Substitutions in a minibinder against the metalloprotease YfgC

The starting design was a 68-residue minibinder with two helices, and its target was the exported zinc metalloprotease YfgC from Enterobacteriaceae. How it sat on that target was uncertain, since it could not be placed there with confidence. All structures and binding outcomes described here came from a structure prediction model, not from experiment.

The target sequence, which may represent one domain of the protein: MLQLNLANAYLQGGQPQEAANILNRYTFNNKDDSNGWDLLAQAEAALNNRDQELAARAEGYALAGRLDQAISLLSSASSQVKLGSLQQARYDARIDQLRQLQERFKPYTKM

The starting binder sequence: SKEMKAEYGKLFFFFVRLNEKEMDLEDMLAAAGGKSPELKAQLAEAQAQIKETGDQLMKLKAKIHAAQ

A model of the two together, with the target as the first chain:
């Protein structure tokens, strides 16, 4: 909670890089907090880091169970980074994990 | 009821996290050549939690449908 308030203050004060630094640590340690991912997406958007913005928004969709949307956003992020880069490999690995989760969750995703 | 659907969502989110953990543990165990007793124990624990949570989700889903 304190880290989110500080990150938000940095973002509102025109310091999005400081906000992103905090939020990258926060979301790593709090993967289930949609507020962290939303603020991280806002910080990355302010920095014009489109691939990282898309990836943060994708994690928010994954938390909401919208795995198709999450995969679509991560695919866009992967297409925007250097072919064969470590960052592309990370996006592609997450896409693969989400596809496996989709298969596992089919009996549970319709209410 | 809204309460049962909210409970289902929380439990489903926990189920998602368990499945992600299990997939990560399988990858880590494979990287260790399949020989880490600690990773094997963690994997077995995650798999047991997945089964228990999945059973709970199906029971709660049935209750929600019966109430509609």
């Amino acid at each position: 909670m304190l880290q989110l308030n500080l990150a938000n203050a940095y973002l509102q004060g025109g310091q999005p890089q400081e906000a992103a630094n905090i939020l990258n640590r926060y979301t790593f340690n709090n993967k289930d907090d949609s507020n962290g991912w939303d603020l991280l997406a806002q910080a990355e958007a302010a920095l014009n880091n489109r691939d990282q913005e898309l990836a943060a928004r994708a994690e928010g969709y994954a938390l909401a169970g919208r795995l198709d949307q999450a995969i679509s956003l991560l695919s866009s992020a992967s297409s925007q980074v250097k072919l064969g880069s470590l960052q592309q490999a990370r996006y592609d690995a997450r896409i693969d994990q989400l596809r496996q989760l989709q298969e596992r969750f089919k009996p549970y995703t319709k209410m | 009821s809204k309460e049962m659907k909210a409970e289902y969502g929380k439990l489903f989110f926990f189920f998602v996290r368990l499945n992600e953990k299990e997939m990560d543990l399988e990858d880590m165990l494979a990287a260790a050549g399949g020989k880490s007793p600690e990773l094997k124990a963690q994997l077995a624990e995650a798999q047991a939690q997945i089964k228990e949570t999945g059973d709970q989700l199906m029971k709660l889903k049935a209750k929600i449908h019966a109430a509609q």

Each trial made one substitution in the working design, meaning the best design up to that point, and was compared with it.

Trial 1, G54Y, was predicted to impair binding. It put a large aromatic ring on the binder's second helix, where glycine had offered no side chain. Neither version had a reliable placement on the target, so contacts could not explain the difference. Gly54 stayed.

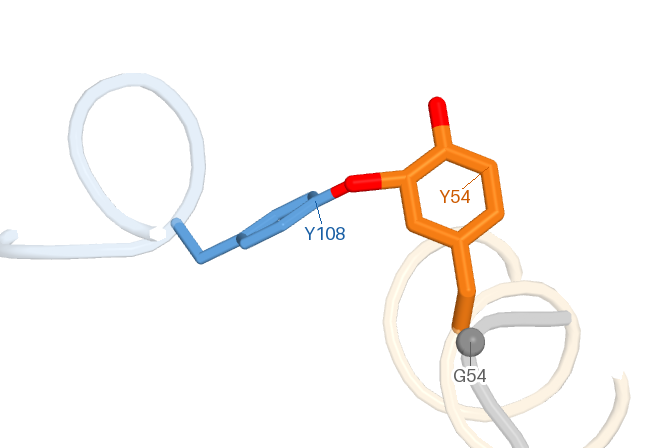
G54Y near target Tyr108, with the old side chain in gray, the new one in orange and target residues in blue. Here and below, any dashes link polar atoms that lie close in one sampled model; only those that persist from model to model count as bonds in the text.

In trial 2, N19D made the binder less likely to bind, by the model. The substitution exchanged a neutral amide on the first helix for a negatively charged group of similar size. The complex remained uncertain before and after, leaving the cause unresolved, and Asn19 was retained.

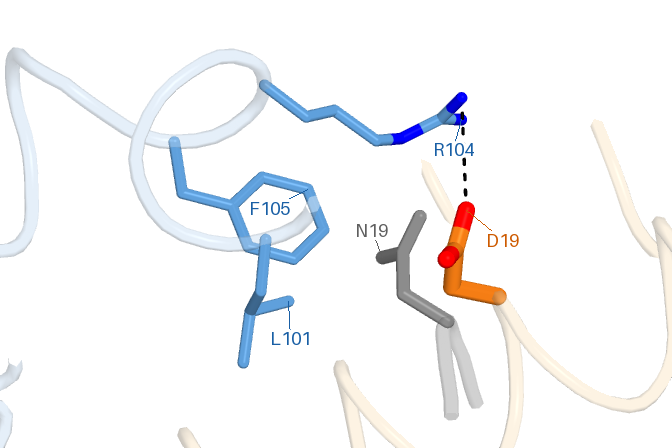
N19D with target Leu101, Arg104 and Phe105.

Trial 3, M23V, was predicted to boost binding greatly. With methionine at this first-helix position the binder had no dependable placement. With valine it had one, in which binder Val23 rested against target Gln97 and Leu101, a helical turn apart. A short, branched hydrophobic side chain probably fitted that surface more readily than long, flexible methionine. This variant became the working design.

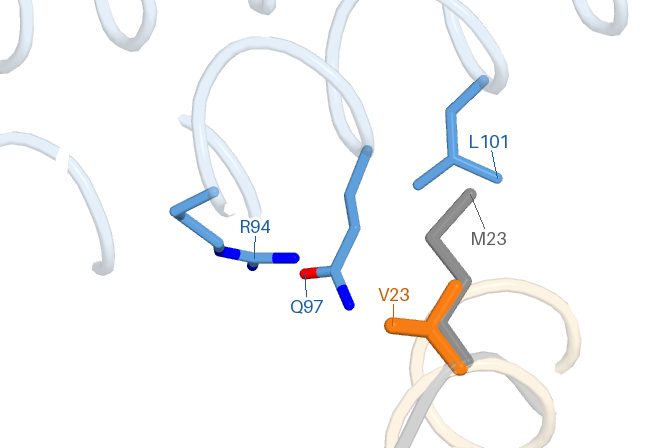
M23V with the two binders superposed, beside target Arg94, Gln97 and Leu101.

G54Q, in trial 4, left predicted binding about the same. Binder Gly54 had only grazed target Tyr108, whereas glutamine reached far enough to lie against it. An added contact did not by itself make a better design, and the glycine was kept.

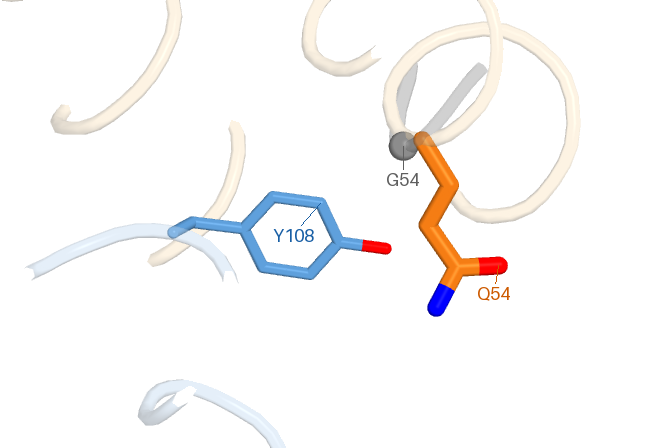
G54Q beside target Tyr108.

With V16Y in trial 5, the modelled interface deteriorated. Val16, on the binder's first helix, had nestled against target Gly65 and Phe105. Tyrosine kept the Phe105 contact and formed a hydrogen bond to the backbone of target Ala62, but binder Asn19 lost its packing with target Leu101, as did binder Asp24 with target Lys31. The bulky ring may have shifted the helix, costing more than the hydrogen bond returned. Val16 stayed.

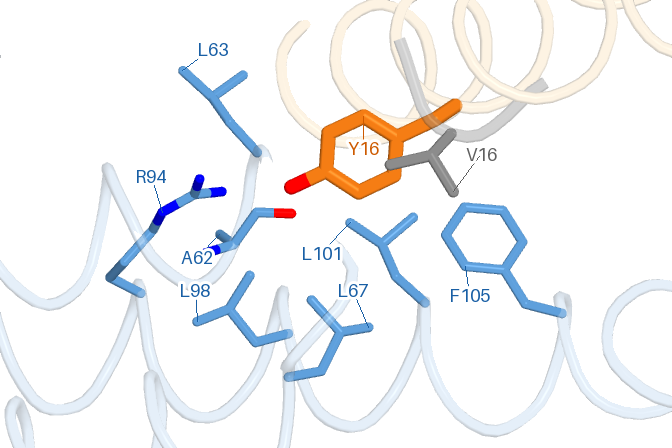
V16Y among target residues including Ala62, Leu63, Leu101 and Phe105.

Trial 6, F15V, was predicted to diminish binding sharply. From the first helix, binder Phe15 had lain against two target aromatics, Phe105 and Tyr108. With valine, the model could no longer place the binder reliably. Valine is also hydrophobic, so the position seemed to need the reach and broad face of the ring as well. The substitution was discarded.

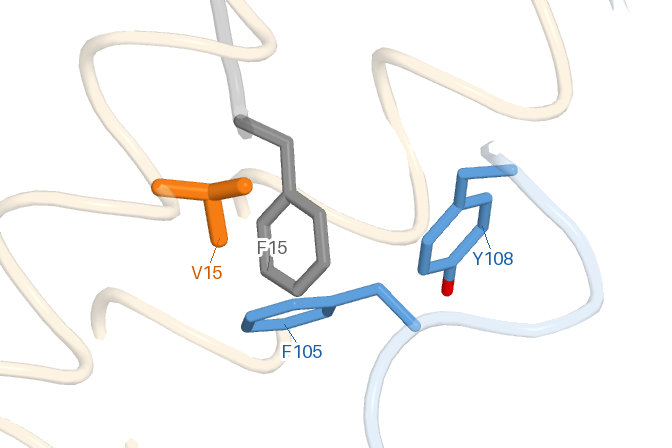
F15V with target Phe105 and Tyr108.

In trial 7, D27Q made little difference to predicted binding. Asp27, late in the binder's first helix, had formed a hydrogen bond with target Gln97, and the replacement glutamine made only a glancing contact there. That bond apparently contributed little, as often happens when water can satisfy the same polar groups. The working design kept Asp27.

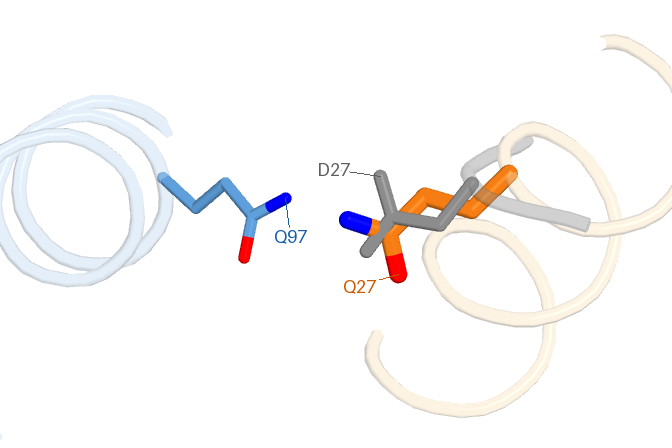
D27Q next to target Gln97.

F12S, in trial 8, left the binder far less likely to bind, by the model. Phe12 on the binder's first helix had packed against target Phe105, Tyr108 and Thr109, while the serine variant had no trustworthy placement. A small polar side chain presumably could not cover this largely aromatic surface, which binder Phe12 shared with its neighbor Phe15. Phe12 was retained.

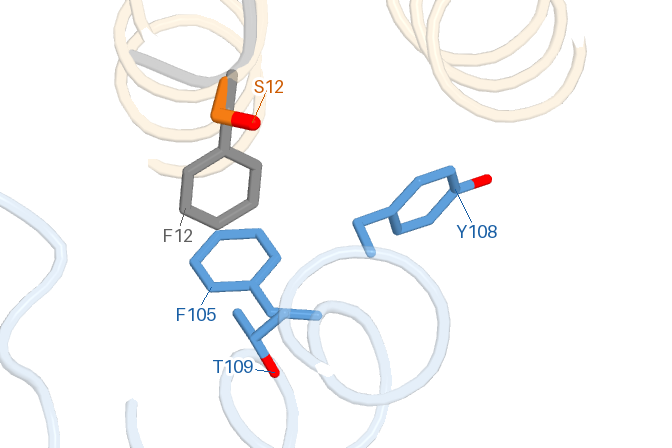
F12S with the two binders superposed, beside target Phe105, Tyr108 and Thr109.

Trial 9 introduced E22W and was predicted to impair binding severely. Binder Glu22, on the first helix, had made a salt bridge with target Arg104. Tryptophan can stack against arginine, but here it scarcely met it. The likely cost was the loss of a charge pair with almost no packing in exchange, and Glu22 stayed.

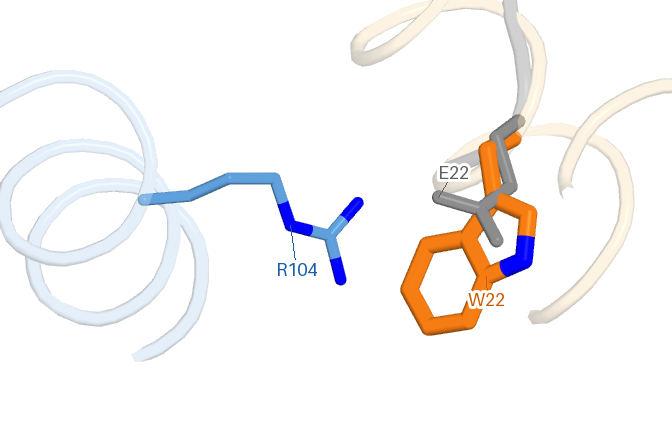
E22W beside target Arg104.

Trial 10, F13L, was predicted to improve binding. Phe13 on the binder's first helix had only brushed target Leu63 and Ala64, whereas leucine settled against Ala64. The smaller side chain may have suited a spot where a rigid ring could not sit closely. Unlike the rings at binder positions 12 and 15, this one had been making little contact. Leu13 joined Val23 in the working design.

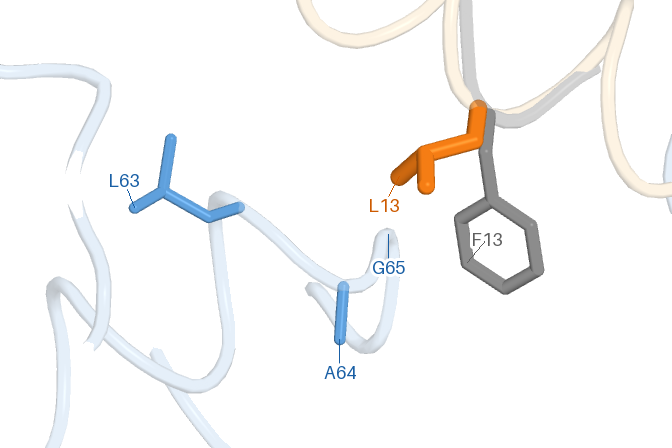
F13L with target Leu63, Ala64 and Gly65.

After L57F in trial 11, the modelled interface deteriorated badly. Binder Leu57 had reached from the second helix to pack against target Tyr108, and with phenylalanine the binder's placement became uncertain. An aromatic partner for a tyrosine is chemically plausible, but the wider, flatter side chain may not have fitted this space. Leu57 was kept.

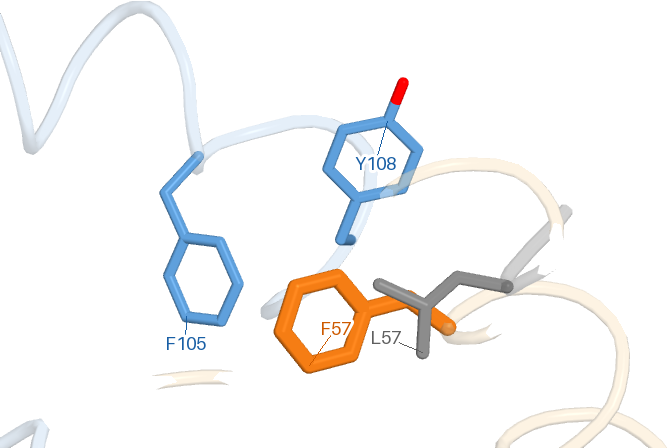
L57F near target Phe105 and Tyr108.

I50N, in trial 12, was predicted to diminish binding greatly. Both isoleucine and asparagine at this second-helix position made only marginal contact with target Arg104, so the contacts did not explain the result. One possibility is that Ile50 helped hold the binder's own helices together, a role poorly suited to polar asparagine. The working design was unchanged.

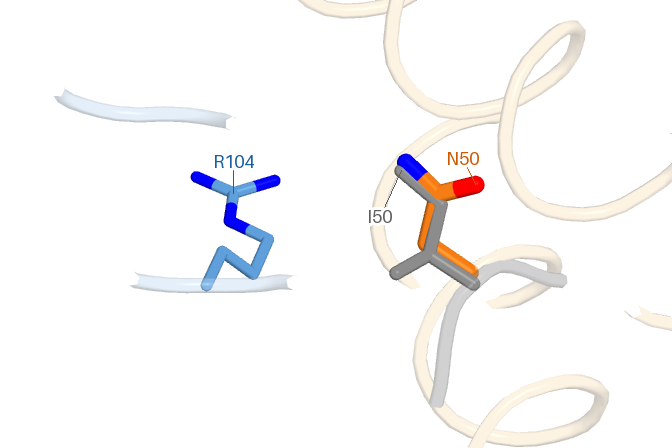
I50N near target Arg104.

In trial 13, V16L made binding much less likely, by the model. Leucine still met target Phe105 but gave up valine's contact with target Gly65. Elsewhere, binder Glu20 gained packing against target Leu101 while binder Val23 lost it. The salt bridge from binder Asp24 to target Lys31 disappeared, as did the packing of binder Lys61 against target Met111. Both larger residues tried at position 16 thus disturbed distant contacts, suggesting that its size affected how the whole binder seated. Valine stayed.

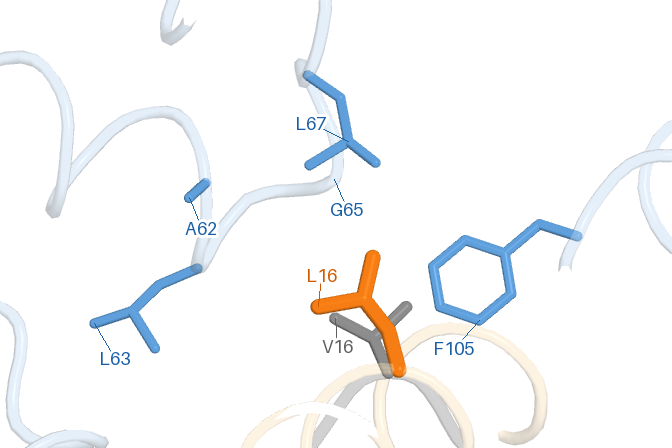
V16L among target Ala62, Leu63, Gly65, Leu67 and Phe105.

Trial 14, L57K, was predicted to impair binding heavily. It replaced the binder leucine lying against target Tyr108 with a flexible, charged side chain, and the model no longer settled on a placement. Taken with the phenylalanine variant, this suggested that both the shape and the nonpolar character of leucine mattered. The substitution was dropped.

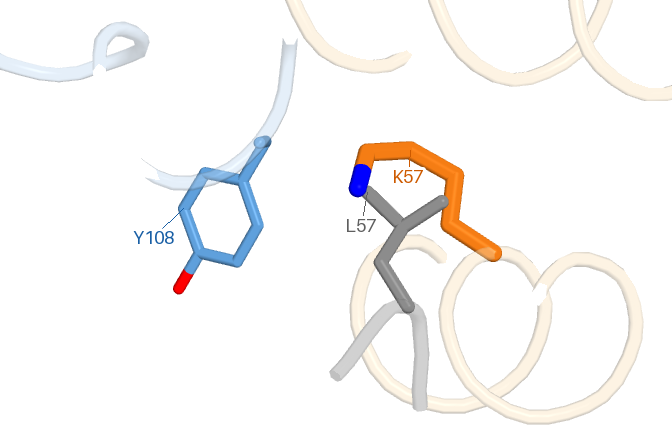
L57K beside target Tyr108.

With V23A in trial 15, the modelled interface deteriorated markedly. Binder Val23 had spanned target Gln97 and Leu101, but alanine retained only the Gln97 contact. Removing two methyl groups probably left it too short to reach the leucine. Since methionine had also fared much worse than valine, the position appeared to favor an intermediate size. Val23 remained.

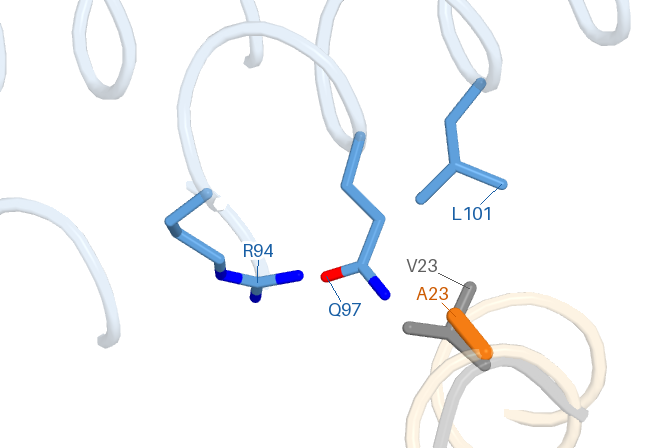
V23A with target Arg94, Gln97 and Leu101.

Trial 16, E20L, was predicted to improve binding substantially. Glu20 on the binder's first helix had formed a salt bridge with target Arg94. Leucine instead tucked against target Ala62, Leu63 and Leu101. Binder Asp24 moved its salt bridge from target Lys31 to Arg94, and binder Val16 lost its packing with target Gly65. The gain plausibly came from covering a hydrophobic patch while the arginine still had an acidic partner. Leu20 was carried into the working design.

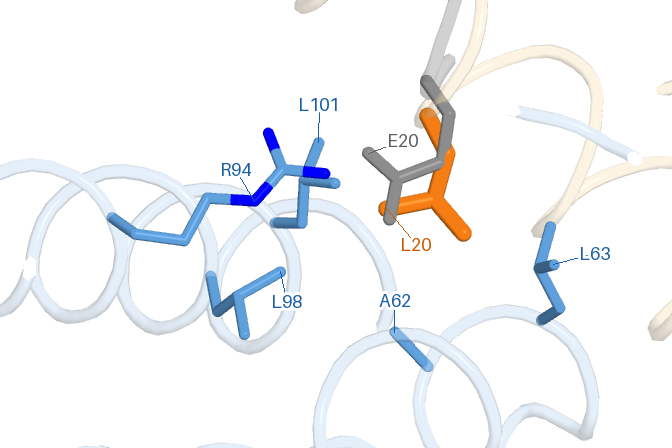
E20L among target Ala62, Leu63, Arg94, Leu98 and Leu101.

M58F, in trial 17, left predicted binding essentially unchanged. Met58 on the binder's second helix had leaned against target Tyr108, which phenylalanine only skimmed. This contact seemed less important than that of the adjacent binder Leu57, where phenylalanine had been costly. Methionine was kept.

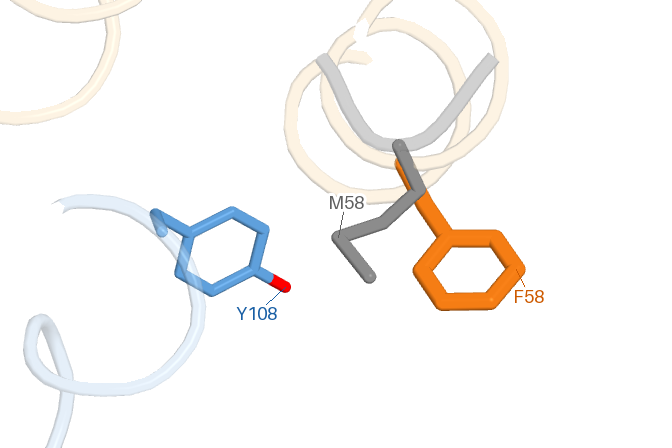
M58F next to target Tyr108.

In trial 18, G54W was predicted to diminish binding steeply. Tryptophan packed against target Tyr108, which glycine had hardly reached, but binder Leu57 lost its own contact with that tyrosine. The new ring may have displaced a more useful partner. With glutamine tolerated and tyrosine unfavorable in earlier working designs, large aromatics appeared to be the difficulty at this position. Gly54 stayed.

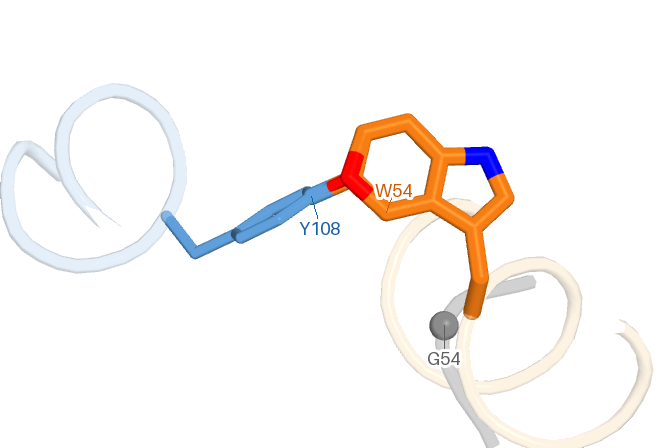
G54W beside target Tyr108.

The best design overall was F13L+E20L+M23V. By the model, it was far more likely to bind than the starting design, and its interface was predicted with confidence.

Its sequence: SKEMKAEYGKLFLFFVRLNLKEVDLEDMLAAAGGKSPELKAQLAEAQAQIKETGDQLMKLKAKIHAAQ

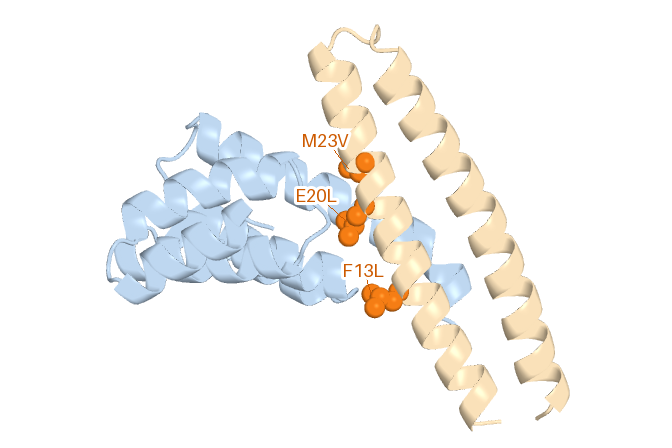
The whole final complex, with the target in pale blue, the binder in pale orange and the side chains that differ from the start as orange spheres.

The first helix supplied most of the modelled interface, and several binder residues that were never varied also took part. On that helix, Tyr8 hydrogen-bonded to the backbone of target Tyr108, and Arg17 to that of target Leu63. On the second helix, Lys61 bonded to the backbone of target Pro107 and Lys110. Binder Tyr8, Lys61 and Ile64 all lay against target Met111. Their individual contributions went untested.

For this target, the predictions favored closely fitted hydrophobic side chains over two neighboring patches. Around target Phe105 and Tyr108, they favored aromatic rings at binder positions 12 and 15, a compact valine at 16 and leucine at 57. Across target Ala62, Leu63, Ala64 and Leu101, they favored aliphatic residues, with leucine at binder positions 13 and 20 and valine at 23. Among polar contacts, they favored an acidic residue at binder position 22 facing target Arg104. The best design also paired binder Asp24 with target Arg94 and kept neutral binder Asn19 hydrogen-bonded to target Arg104. Binder positions 27 and 58 each tolerated the one alternative tried.

The predictions weighed against small side chains at binder positions 12 and 15, larger ones at 16, alanine or methionine at 23, and negative charge at 19 or 20. They also disfavored tryptophan at 22, polar asparagine in place of isoleucine at 50, large aromatics at 54, and a ring or a positive charge at 57. Added bulk that made one new contact while dislodging others was predicted to be a poor trade.